User: The target is a transcriptional repressor from an Acholeplasmataceae bacterium, possibly just one domain of it, and the binder is a nanobody.

Target sequence: MLKMTKQRKRILNYLRNSATPVSAETIYLKEAEHLNLSTVYRALDAFFAHNLVTKFQLKNTTYYLLKTKPHKHYLICEECGNMTEIGCFINDDIKVTAEKHDFLIKYHDLTIYGLCKNCQRD

Starting nanobody: QVQLVESGGGLVRPGGSLRLSCAASGSSLSKFNVGWYRQAPGKQRELVARITIFDRTRYADSVKGRFTISRDNAKNAVYLQMNSLKPEDTAVYYCNAELVGGGGLNYWGQGTQVTVSS

A model of the two together, with the target as the first chain:
Amino acid sequence: MLKMTKQRKRILNYLRNSATPVSAETIYLKEAEHLNLSTVYRALDAFFAHNLVTKFQLKNTTYYLLKTKPHKHYLICEECGNMTEIGCFINDDIKVTAEKHDFLIKYHDLTIYGLCKNCQRD
Amino acid sequence: QVQLVESGGGLVRPGGSLRLSCAASGSSLSKFNVGWYRQAPGKQRELVARITIFDRTRYADSVKGRFTISRDNAKNAVYLQMNSLKPEDTAVYYCNAELVGGGGLNYWGQGTQVTVSS
Repeated sequence: MLKMTKQRKRILNYLRNSATPVSAETIYLKEAEHLNLSTVYRALDAFFAHNLVTKFQLKNTTYYLLKTKPHKHYLICEECGNMTEIGCFINDDIKVTAEKHDFLIKYHDLTIYGLCKNCQRD
Repeated sequence: QVQLVESGGGLVRPGGSLRLSCAASGSSLSKFNVGWYRQAPGKQRELVARITIFDRTRYADSVKGRFTISRDNAKNAVYLQMNSLKPEDTAVYYCNAELVGGGGLNYWGQGTQVTVSS
């Protein structure tokens, strides 16, 4: 089962307090006095295997976020990678529609890609 | 932990060329949006060129067509090729690296002097 070492608790707390998805490198650079990078990678892998986090890739870097309720979605800039949190707006109408089609919803994934203000400039 | 070291500055005549280098240690620059900034005496620091993690580039109007920013992940470095230099390009040039998804975490180098003079 998931062993919660002192270092893993520190990493989980960082994720809990982060406003955006983060990479292992971000956690390492912010917590370098207490962690090494391999420890961060192993912790994130363990968290993913135990369904504590979800992840996505952006240009060969994996970003992680805590699974929360309500869950969070993000606007991602395709030019610079800037990430902006938006809420989850999947409402009961989608659930009712799925029931009408005899469809069991297991999960959804919503990430919106575009250009941030700074990258819209010529 | 992360350190940026600029090099390649110097004295050059108008019309000349220089190549600035920004070498990083402590992390891979492939995870950073990197920019070159410059500051002339009595002026505010301004963005000159930027390259994103997607290798998308942006240039100040005053340097478009003359300067080229590039990335070499194997050397963990970002470069600024500066051609057709003008006296107005005289400044201290700084490298900035901003970690994508890093909550605003960014690093600056010490700067390298570029002087364009007859």

Where is the site?

Reply: It spans target helix residues E25, T26, L29 and K30, the stretch from L58 to Y63, and the strand and loop from I76 to G81. Nanobody numbering is sequential along the chain. All structures and binding effects here are computed, and however plausible, none is measured.

User: Each mutation is made in the binder's running best. What about R58H/V100L/Y107N? R58 hydrogen-bonds to the backbone of target N118 and C119, V100 rests on target G81, and Y107 grazes target L29.

Reply: This design scores far below the start. No reliable pose emerges, so no single mutation can be blamed.

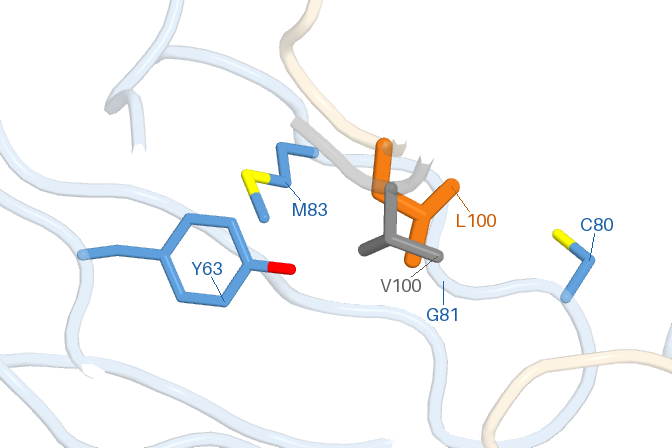
V100L near target Y63, C80, G81 and M83, with the old side chain gray, the new one orange and target residues blue. These views use one predicted model apiece and draw its polar contacts as dashes; the text follows the consensus of the predictions, so the two can differ.

User: And F32V/R56Q/V100G? F32 skims target L29, R56 lies against target E79, and V100 meets target G81.

Reply: The trio is expected to hurt badly, and the binder's placement is uncertain. All three side chains shrink, perhaps removing too much packing.

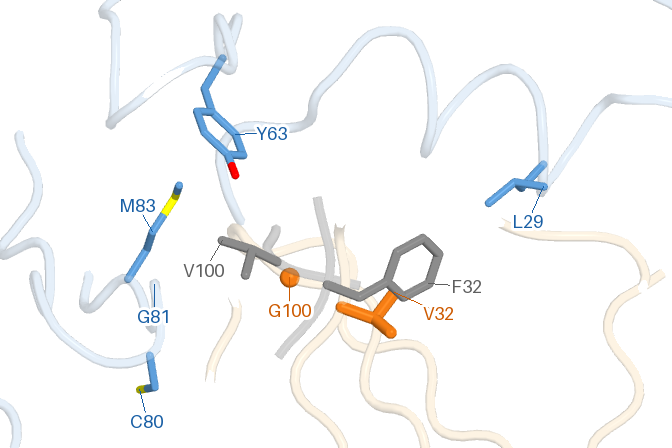
V100G and F32V with target L29, Y63, C80 and G81.

User: What about V100F alone, at that same contact with target G81?

Reply: It is expected to help, and becomes the running best. F100 contacts target L58, I76, E78, C80 and G81, and its backbone hydrogen-bonds to target Y63. The ring probably reaches nonpolar surface that valine cannot. Binder R50 also gains a salt bridge to target E79.

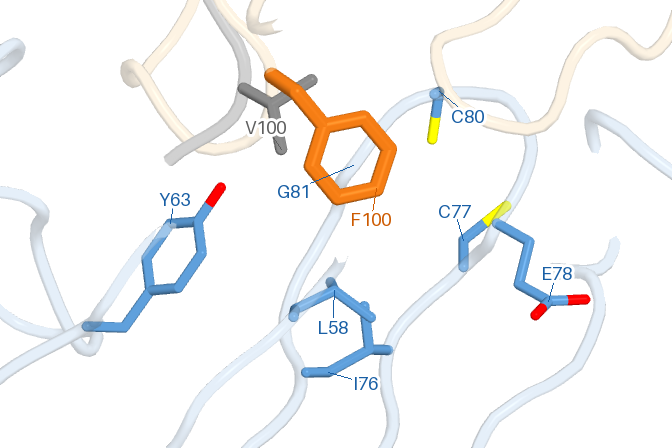
V100F among target L58, Y63, I76, E78, C80 and G81.

User: How does G104P fare? This CDR3 glycine has no lasting target contact.

Reply: It scores below the running best. Proline only brushes target K30, and binder F100 loses target C80. Stiffening the loop may be unfavorable in this background.

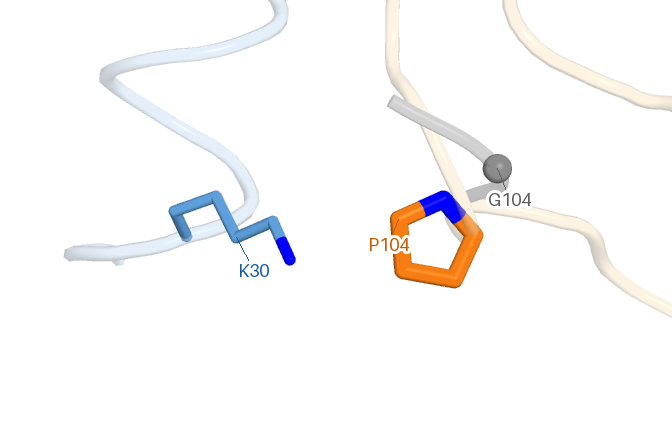
G104P beside target K30.

User: Take T52N/G102W/L105P. T52 touches target E79, G102 grazes target T26 and K30, and L105 leans on target L29 and K30.

Reply: The design falls far below the running best, without a dependable pose. Tryptophan's bulk or proline's rigidity could disrupt CDR3, but neither is isolated.

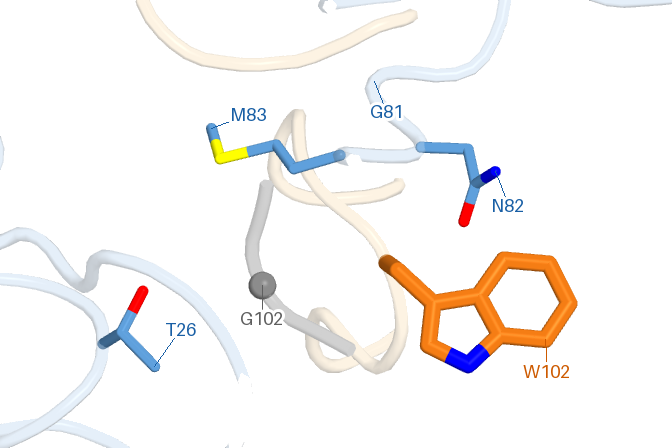
G102W laid onto the earlier pose, near target T26, G81, N82 and M83.

User: What of K31F/T52S/F100G? K31 forms a salt bridge with target E25, T52 touches target E79, and F100 covers the patch around target I76.

Reply: These are expected to hurt greatly. The model cannot place the binder with confidence, leaving the cause unresolved.

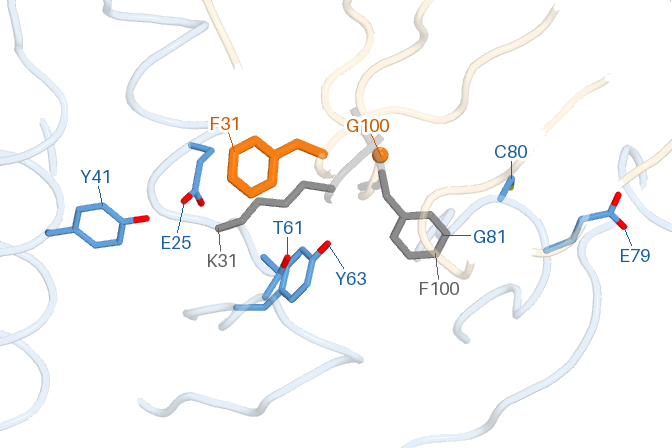
F100G and K31F with target E25, T61, C80 and G81.

User: And K31I alone, at the salt bridge with target E25?

Reply: It scores about level with the running best and is not kept. Isoleucine nestles against target E25 and T61, and binder F32 settles on target L29, while F100 loses some contacts. Packing apparently can replace the charge pair.

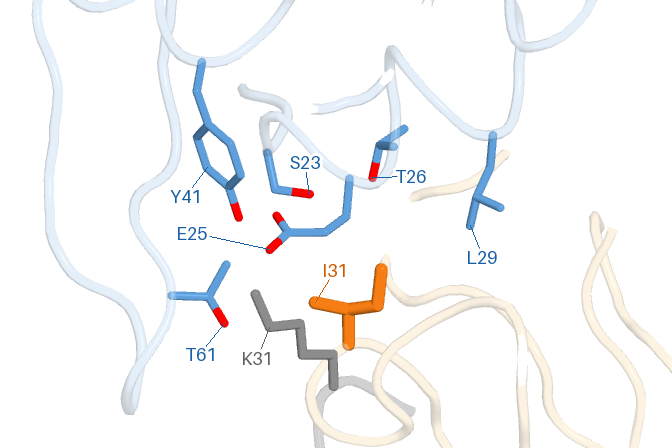
K31I near target E25, T26, L29 and T61.

User: Consider R50K/I53A/F54Y in CDR2. R50 pairs with target E79, I53 touches target K59, and F54 lies across target L58, K59 and E78.

Reply: The combination is expected to hurt. K50 and A53 make no stable contacts, and Y54 keeps only target K59, adding a hydrogen bond to its backbone. That bond probably cannot repay the lost packing and salt bridges.

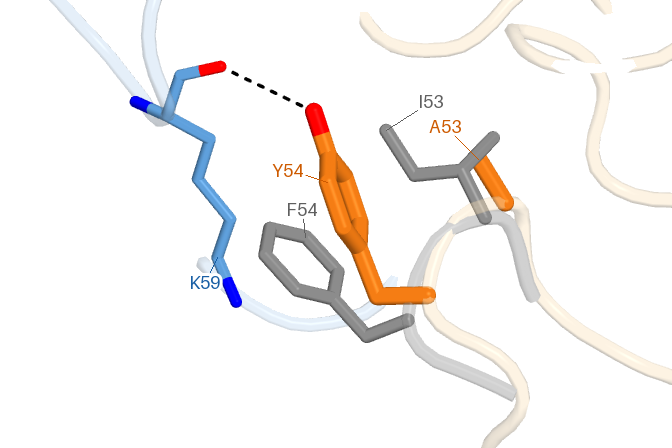
F54Y and I53A beside target K59, with the old binder laid onto the new pose.

User: How about F100N/G101H/G102D? F100 covers target L58 and I76, while the glycines lightly touch target T26 and other nearby residues.

Reply: That scores far below the running best, with no trustworthy pose. Three polar side chains may suit this partly nonpolar surface poorly.

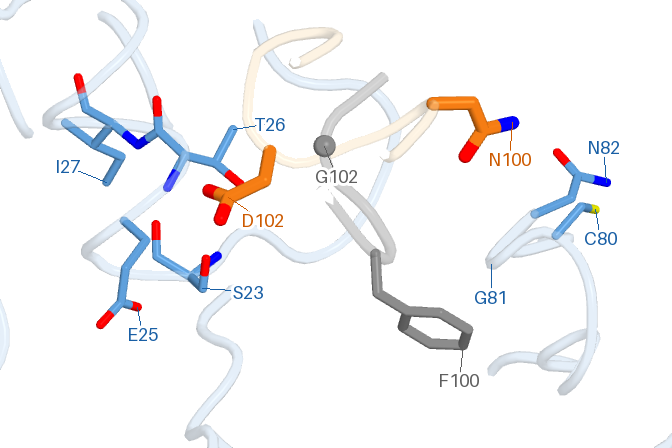
F100N and G102D laid onto the earlier pose, near target T26, C80 and G81.

User: And K31I/T52S/F100P? The old residues contact target E25, E79 and the I76 patch, respectively.

Reply: Little change is expected, so the running best stays. The pose shifts: P100 touches only target G81, S52 skims target E78 and E79, and I31 meets target E25 and T61. New contacts from binder S27 and F32 to target L29, and from S30 to target T61, may offset the missing ring.

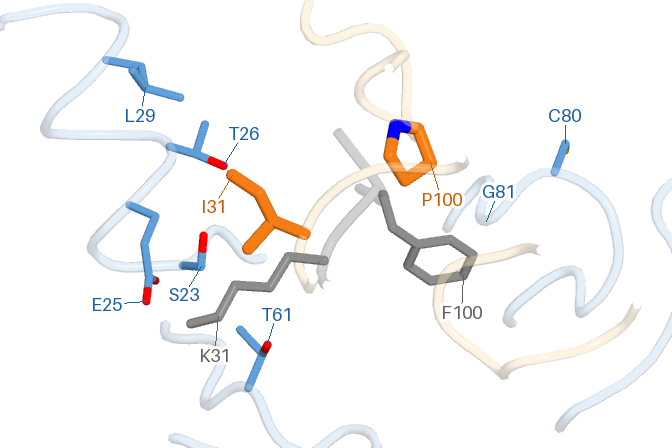
F100P and K31I with target E25, T61, C80 and G81.

User: What about F54R/L99S/G101T? F54 contacts target L58, K59 and E78, L99 rests on target E25 and T26, and G101 grazes target G81, among others.

Reply: A large loss is expected, and no clear pose forms. Removing two hydrophobic side chains is a possible cause.

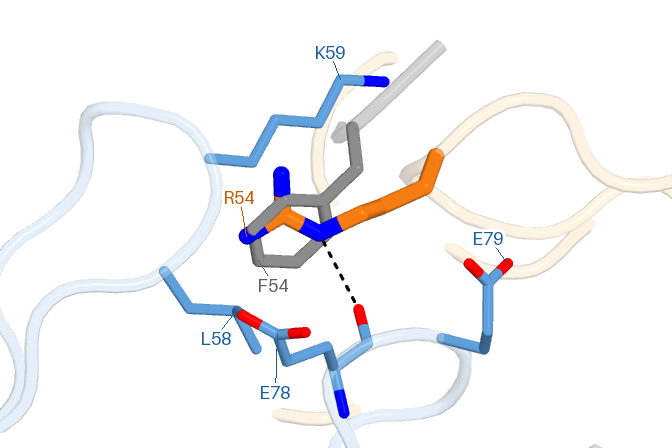
F54R near target L58, K59, E78 and E79.

User: Take K31I/T52S/G104P. K31 pairs with target E25, T52 touches target E79, and G104 lacks a stable contact.

Reply: This design scores above the running best and replaces it. I31 sits against target E25 and T61, S52 hydrogen-bonds to the backbone of target E78, and P104 presses on target K30. Binder S27 and F32 gain target L29, and F54 gains target Y113. Alone, K31I scores level and G104P lower, while T52S is never isolated, so the gain may depend on the combination.

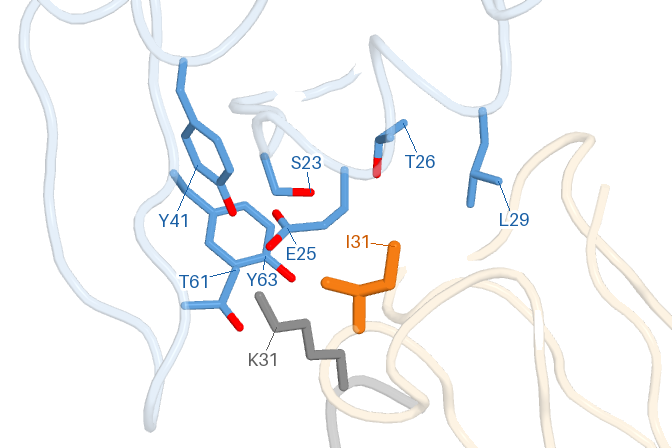
K31I with target E25, T61 and Y63.

User: What does L105V do? L105 now spans target T26, L29 and K30.

Reply: By itself, it is expected to hurt severely. Valine only grazes target K30, and binder S27 and F32 lose target L29. The shorter side chain probably cannot reach across the helix to brace these contacts.

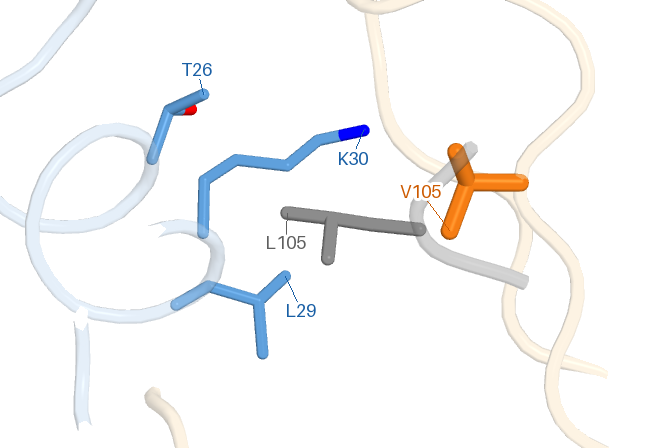
L105V facing target T26, L29 and K30.

User: And F54L/G101P/L105N? F54 touches target L58, K59, E78 and Y113, G101 shares a backbone hydrogen bond with target C80, and L105 spans the helix.

Reply: It lands far below the running best. L54 keeps only target L58 and E78, and N105 trades its packing for a hydrogen bond to target K30. P101, which has no backbone NH, loses the C80 bond and touches target T20. Any of these losses could contribute.

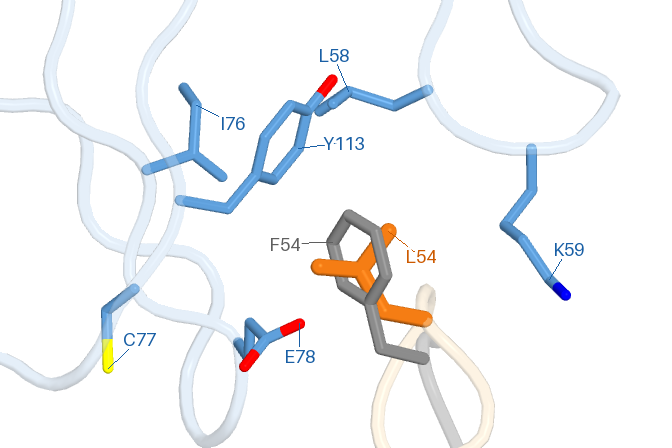
F54L among target L58, K59, E78 and Y113.

User: How about G26Y/R58G/G102N? G26 and G102 skim target L29 and C80, respectively. R58 forms a salt bridge with target E79 and hydrogen-bonds to the backbone of target C119.

Reply: The set is expected to hurt substantially. Y26 and G58 hold no contacts, while N102 hydrogen-bonds to target T20, P21 and K30. These bonds seemingly do not make up for losing the arginine and binder G101's bond to target C80.

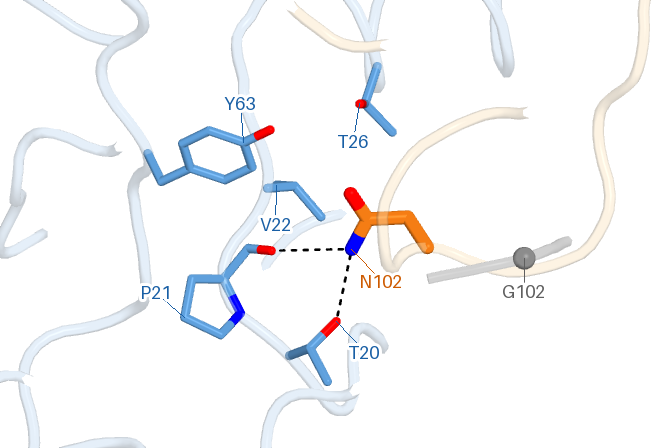
G102N near target T20, P21 and T26, with the old binder laid onto the new pose.

User: What of I53D/F54E/G102A? I53 touches target K59, F54 lies between target L58 and Y113, and G102 brushes target C80.

Reply: This scores far below the running best, and its pose is unreliable. The added negative charges may be repelled by target E78 and E79.

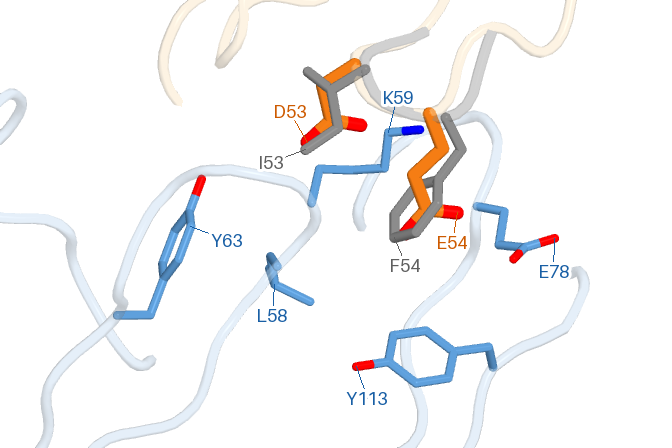
F54E and I53D laid onto the earlier pose, near target L58, K59, E78 and Y113.

User: And S27D/P104L/Y107F? S27 rests on target L29, P104 meets target K30, and Y107 grazes target L29.

Reply: They are expected to hurt a great deal. With no credible pose, there are no contacts to explain why.

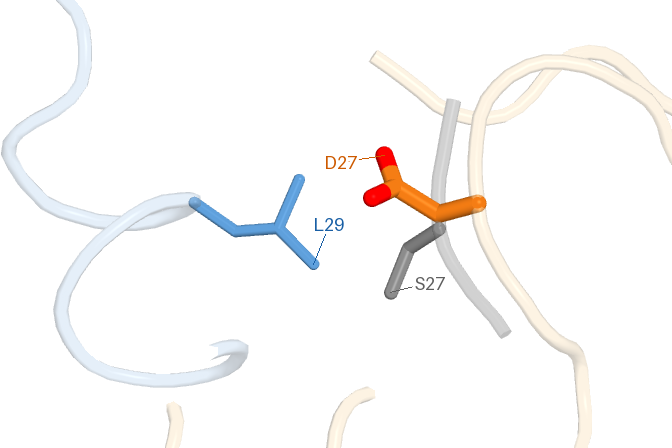
S27D beside target L29.

User: Which design is best overall?

Reply: The one carrying K31I/T52S/V100F/G104P. It scores far above the start, with moderate confidence in its predicted interface.

Its sequence: QVQLVESGGGLVRPGGSLRLSCAASGSSLSIFNVGWYRQAPGKQRELVARISIFDRTRYADSVKGRFTISRDNAKNAVYLQMNSLKPEDTAVYYCNAELFGGGPLNYWGQGTQVTVSS

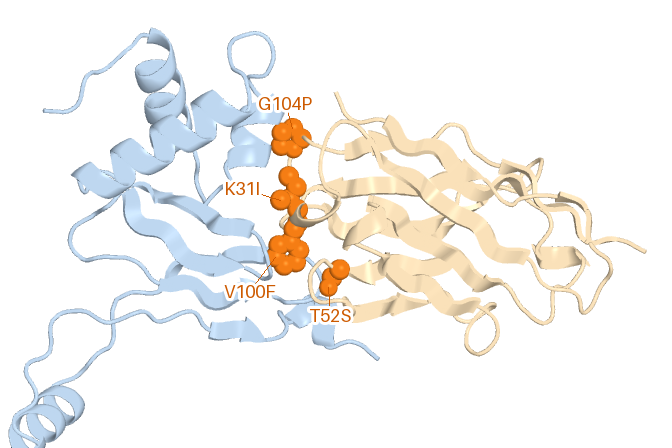
The whole final complex, with the target pale blue, the binder pale orange and side chains differing from the start as orange spheres.

User: So what does this target want from a binder?

Reply: The predictions favor hydrophobic packing at two places, with the clearest evidence for binder L105 across target T26, L29 and K30, and binder F100 over target L58 and I76. Proline at 100 is tolerated in one shifted pose with other mutations. Binder I31, S52 and P104 are favored as a set.

Less directly, they favor keeping binder F54 against target L58 and Y113, R56 and R58 paired with target E79, and G101 bonded to the backbone of target C80. They disfavor shortening L105 and, on evidence from combined mutations only, replacing the hydrophobic anchors with polar residues, adding acids near target E78 and E79, or giving side chains to binder G101 and G102.